The target is the protein component of ribonuclease P from Planctomycetia, part of the enzyme that trims the 5′ ends of precursor tRNAs. Its site combines a strand and nearby loops with an arginine-rich helix. All structures and binding outcomes here are computed, and none is measured.

Target sequence: MVDPTSHRFGREKRIRKRAEFDRVYQSNVYVADEVLVVRGCRGETTRLGLSVSRKVGNAVERNRWKRRIREVFRLAYDRLPQGLDLVVRPRKGATCDFDLIASSLPLLAQRIARHLERTDG

Starting binder, a 125-residue nanobody: QVQLVESGGGLVQAGGSLRLACIASGRSISELSVAWFRQAPGKEREFVAAITDEGGNTYYGESVKGRFTISRDNAKNTVYLQMNRLKPEDTAVYFCAAVLGLGGGLQDRDEYNFWGQGTQVTVSS

Residues are numbered sequentially along each chain, not by an antibody scheme. In the starting model, the binder's CDR3 pairs with the target strand through backbone hydrogen bonds, Gly101 to Ala32 and Gly103 to Tyr30. Binder Asp108 and Glu111 form salt bridges with arginines of the helix. From CDR2, Asp53 and Glu54 meet target Tyr30, while Arg27 of CDR1 pairs with target Glu34. Every swap is made in the binder and judged against the current lead, initially the starting design.

The first step, Leu100→Asn, sharply lowers predicted affinity. This CDR3 leucine rests against target Glu34 and Arg91, and with asparagine no reliable complex emerges. The long side chains of those charged residues offer nonpolar surface, which a short polar amide probably covers poorly.

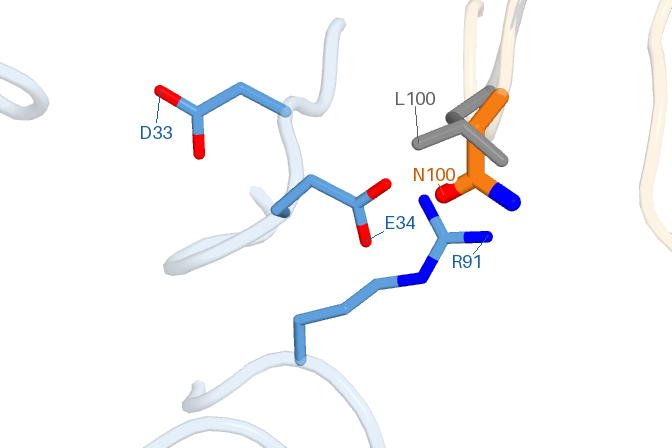
Leu100→Asn, overlaid on the earlier pose near target Asp33, Glu34 and Arg91, with the old side chain gray, the new one orange and target residues blue. Throughout, dashed lines are the polar contacts of just the one model drawn; some don't hold up in repeat predictions, and the text doesn't count them.

Gly103→Asp is predicted to weaken binding greatly. The glycine's backbone bonds to that of target Tyr30, whereas the variant has no dependable placement. A carboxylate held so close to the strand may lose water without finding a compensating partner.

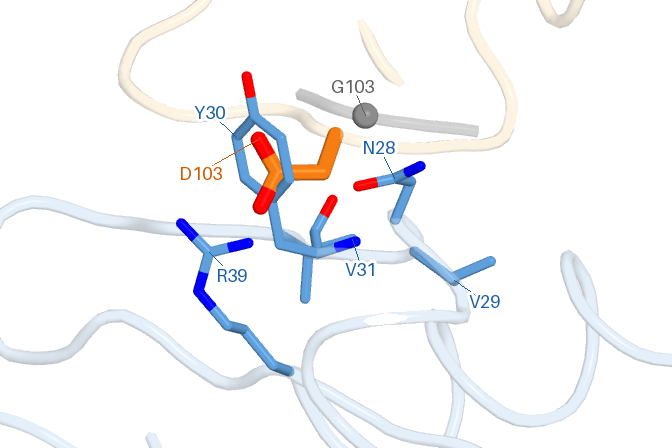
Gly103→Asp, overlaid on the earlier pose beside target Asn28 to Val31 and Arg39.

With Leu102→Tyr, predicted binding is much reduced. The leucine, in CDR3, lies against target His115, but the tyrosine variant cannot be positioned with confidence. A broad, rigid ring may not fit between the target's strand and helix.

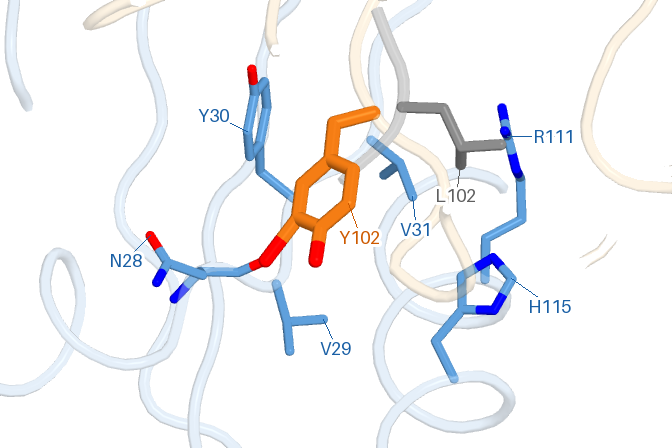
Leu102→Tyr with target Tyr30, Val31, Arg111 and His115.

Predicted affinity falls steeply with Gly105→Asp. This CDR3 glycine only grazes target His115, yet the swap leaves the complex uncertain. Although an acid might seem suited to the basic helix, the loop may need glycine's small size or backbone freedom here.

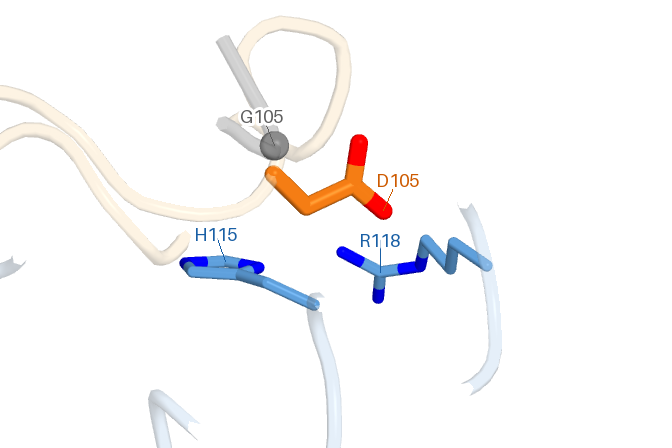
Gly105→Asp, overlaid on the earlier pose near target His115 and Arg118.

Gly101→Ile also brings a large drop in predicted affinity. The backbone hydrogen bond to target Ala32 gives way to an unresolved binding mode. A branched side chain plausibly keeps the two backbones from approaching closely.

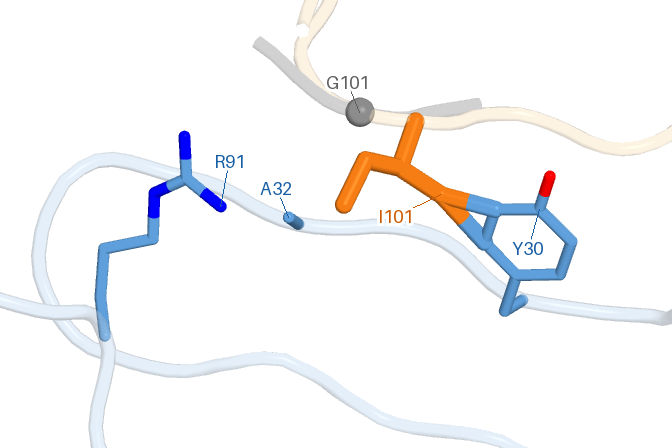
Gly101→Ile with target Tyr30, Ala32 and Arg91.

Leu102→Met is predicted to strengthen binding, and the variant becomes the current lead. Methionine lies against target His115 just as leucine does, so the contacts alone do not explain the gain. Its unbranched, flexible chain may adapt to a space that fits leucine less well and tyrosine poorly.

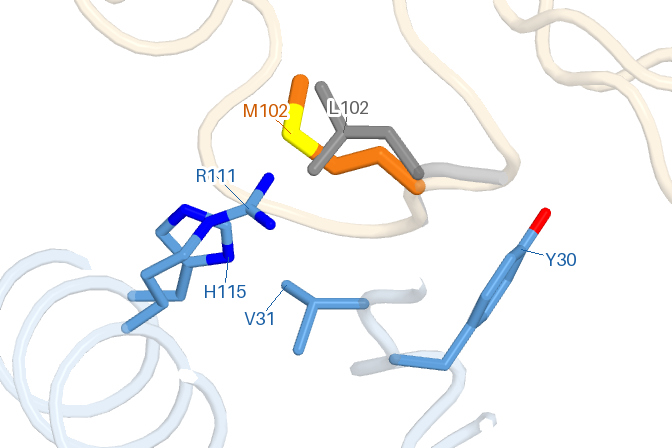
Leu102→Met with target Tyr30, Val31, Arg111 and His115.

On this new lead, Gly105→Phe greatly reduces predicted binding. The glycine's light touch on target His115 is not converted into aromatic packing, and no credible pose results. An uncharged residue thus fares like aspartate, suggesting that charge is not the main obstacle.

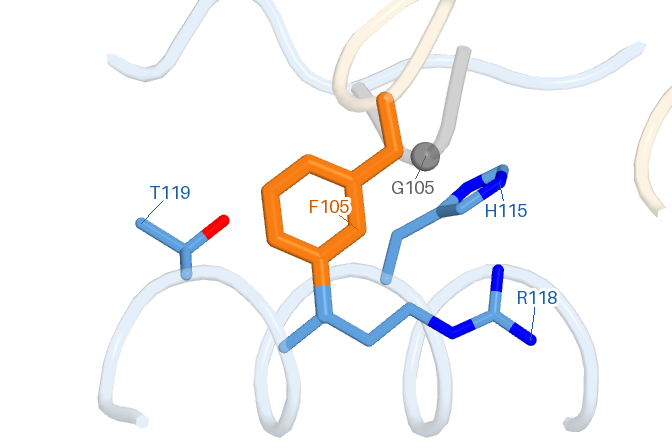
Gly105→Phe with target His115, Arg118 and Thr119.

Predicted affinity rises with Gly103→Asn, which joins Met102 in the lead. Asparagine keeps the backbone bond to target Tyr30, packs against that residue and adds a hydrogen bond to the backbone of target Asn28. These gains appear to outweigh binder Glu54 losing its contacts with Tyr30. An amide can donate a hydrogen bond and carries no charge, which may explain the contrast with aspartate, although that swap was made before Met102 was present.

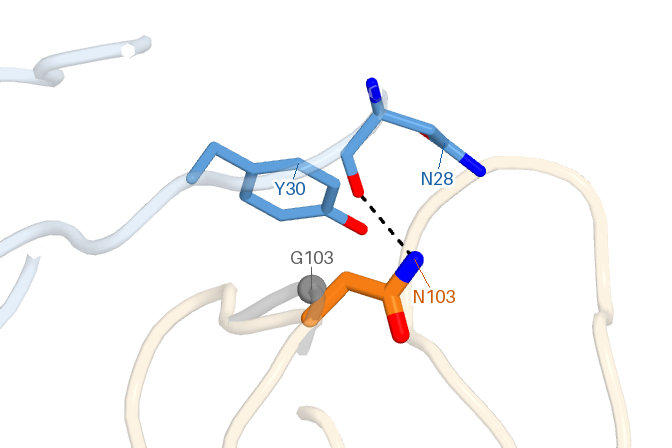
Gly103→Asn with target Asn28 and Tyr30.

Leu100→Tyr is predicted to weaken binding, and leucine stays. In the lead, leucine covers target Asp33, Glu34 and Arg91. Tyrosine retains these, reaches Ala32 and hydrogen-bonds to Glu34, so the contacts do not account for the loss. Together with the asparagine result, this suggests a preference for a medium-sized aliphatic group.

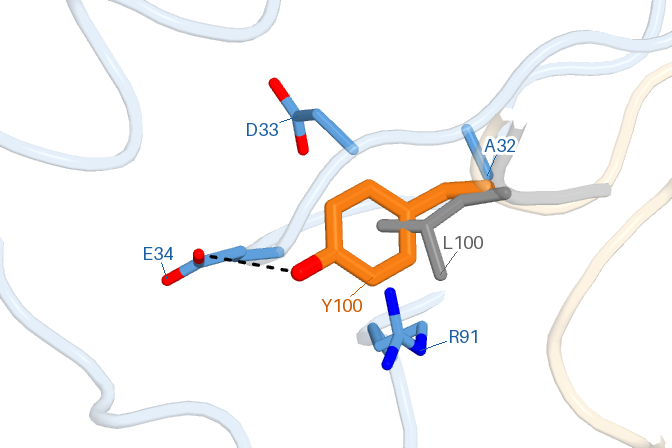
Leu100→Tyr with target Ala32, Asp33, Glu34 and Arg91.

In CDR2, Asp53→Phe causes predicted affinity to fall sharply. Aspartate hydrogen-bonds to target Tyr30, while the phenylalanine variant lacks a well-defined pose. The ring cannot replace that polar bond and may also crowd the tyrosine.

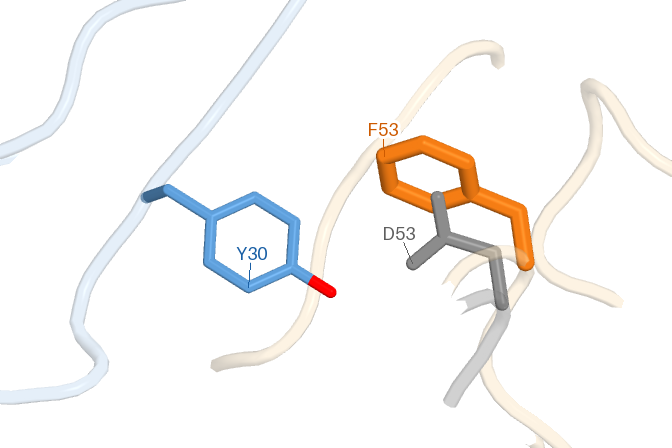
Asp53→Phe with target Tyr30.

For Gly105→Tyr, predicted binding is far weaker. The lead's glycine brushes target His115 and Arg118, and the variant again yields no trustworthy complex. Adding a hydroxyl to the ring does not appear to make it more acceptable.

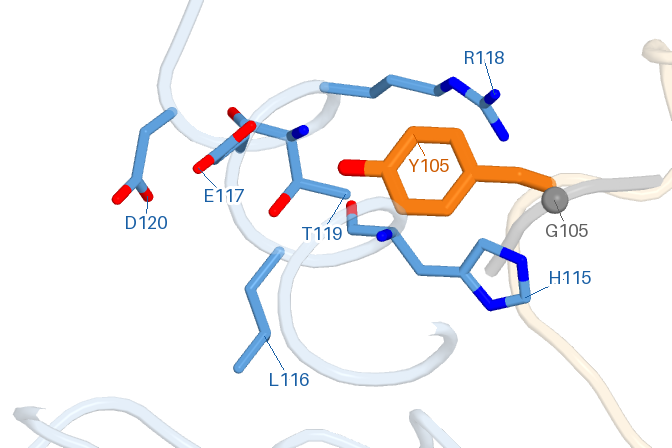
Gly105→Tyr, overlaid on the earlier pose along target His115 to Asp120.

Gly105→Ser likewise reduces predicted binding by a wide margin. Even this small side chain leaves the binder without a settled position against the target. Since acidic, aromatic and small polar residues all fare alike, the loop probably needs a backbone shape or a tight clearance that only glycine allows.

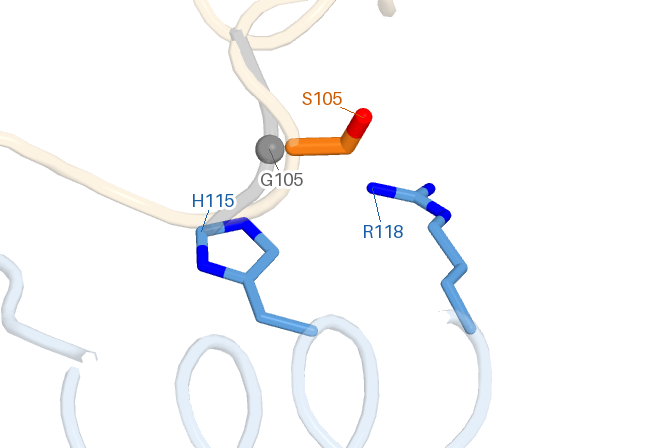
Gly105→Ser, overlaid on the earlier pose near target His115 and Arg118.

Thr52→Leu is predicted to weaken binding severely. This CDR2 threonine makes only marginal contact with target Tyr30, and the leucine variant has no convincing placement. So faint a contact explains little, though the larger side chain might disturb the loop that presents Asp53.

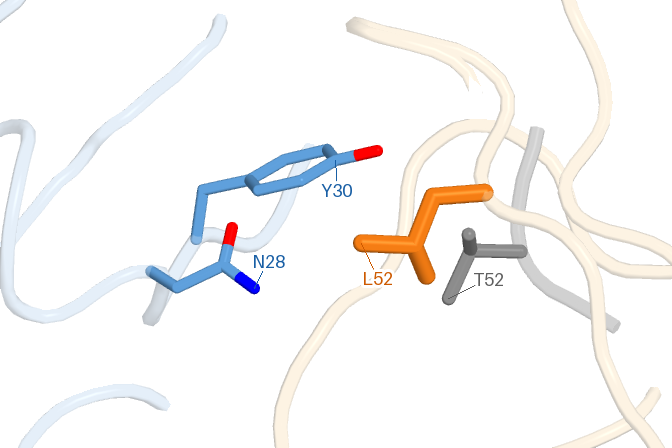
Thr52→Leu with target Asn28 and Tyr30.

Predicted affinity drops heavily with Glu54→Phe. The CDR2 glutamate forms a salt bridge with target Arg39, whereas phenylalanine finds no consistent partner and the binder shifts on the target. The lost charge, the added hydrophobic ring or both could be responsible.

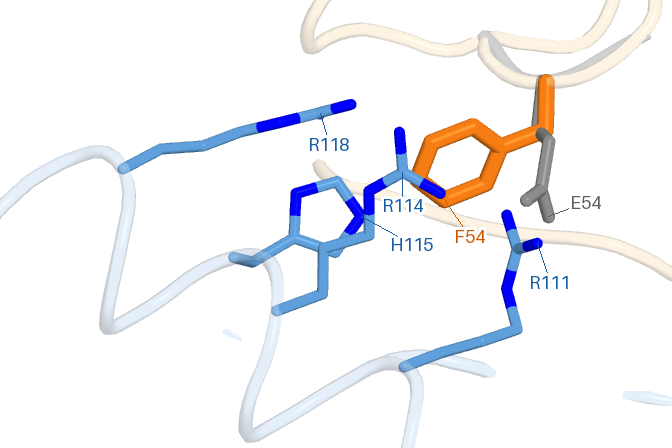
Glu54→Phe, with the old binder overlaid on the new pose, and target Arg111, Arg114, His115 and Arg118.

With Asp108→Trp, predicted binding is improved, and the swap is carried forward alongside Met102 and Asn103. By this stage the CDR3 aspartate has only slight contact with target Arg118. Tryptophan packs against that arginine, and binder Asp110 and Glu111 both gain salt bridges to it. The broad indole suits an arginine side chain and may hold it where those acids can reach.

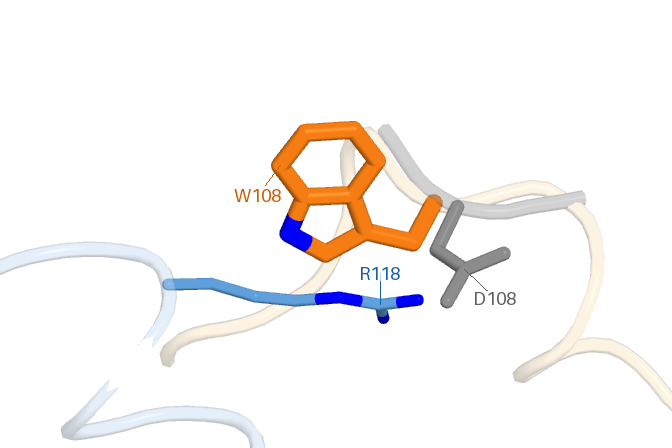
Asp108→Trp with target Arg118.

Glu54→His leaves predicted affinity essentially unchanged, so the lead keeps glutamate. The salt bridge to target Arg39 disappears, and histidine merely skims target Tyr30. That bridge therefore seems dispensable, at least with Trp108 present. Histidine may be tolerated because it is more polar than phenylalanine, but the two were tested on different leads.

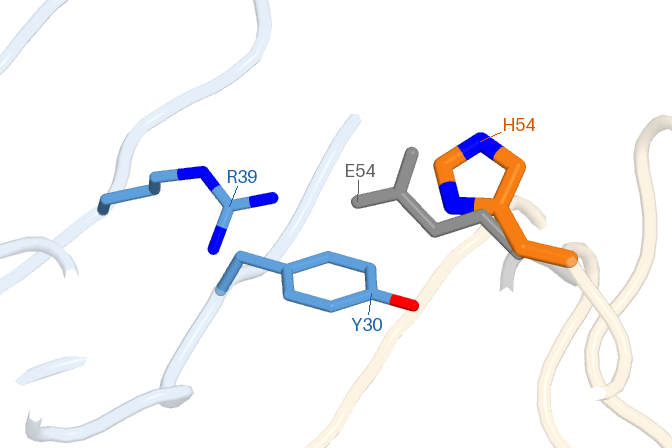
Glu54→His with target Tyr30 and Arg39.

Gly101→Val is predicted to weaken binding drastically. As with isoleucine, a backbone pairing with target Ala32 is exchanged for an uncertain complex. Both residues branch close to the backbone, consistent with a position that has little room for a side chain.

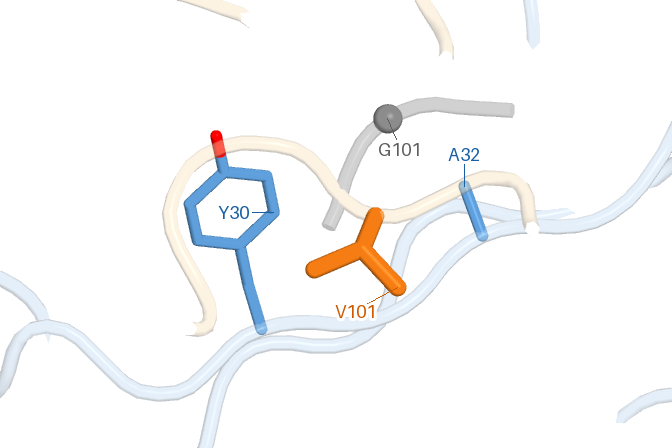
Gly101→Val with target Tyr30 and Ala32.

The best design overall carries Leu102→Met/Gly103→Asn/Asp108→Trp, all in CDR3. Its predicted binding is much stronger than that of the starting nanobody, and its interface is modelled with confidence.

Final sequence: QVQLVESGGGLVQAGGSLRLACIASGRSISELSVAWFRQAPGKEREFVAAITDEGGNTYYGESVKGRFTISRDNAKNTVYLQMNRLKPEDTAVYFCAAVLGMNGGLQWRDEYNFWGQGTQVTVSS

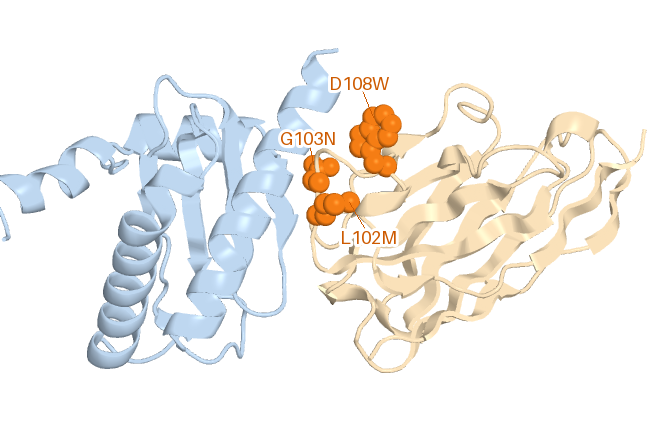
The whole final complex, with the target pale blue, the binder pale orange and the side chains that differ from the start as orange spheres.

The predictions favor a binder whose CDR3 lies closely along the target strand. They call for glycine at binder position 101, bonded to target Ala32, and a neutral amide at 103 that engages target Asn28 and Tyr30. Nearby, they prefer leucine at 100 against target Ala32 to Glu34 and Arg91, and flexible methionine at 102 against target His115. On the helix, they favor tryptophan at 108 on target Arg118, supported by the binder's Asp110 and Glu111, the latter also reaching target Arg111, Arg114 and His115.

Outside CDR3, the favored design keeps Thr52, a hydrogen bond from Asp53 to target Tyr30, and a polar residue at 54. In CDR1, Arg27 and Glu31 pair with target Glu34 and Arg91, respectively, although no swap tests their importance. The predictions argue against replacing binder Gly105, and against branched side chains at 101, aspartate at 103, asparagine or tyrosine at 100, tyrosine at 102, and bulky hydrophobic residues at 52 to 54.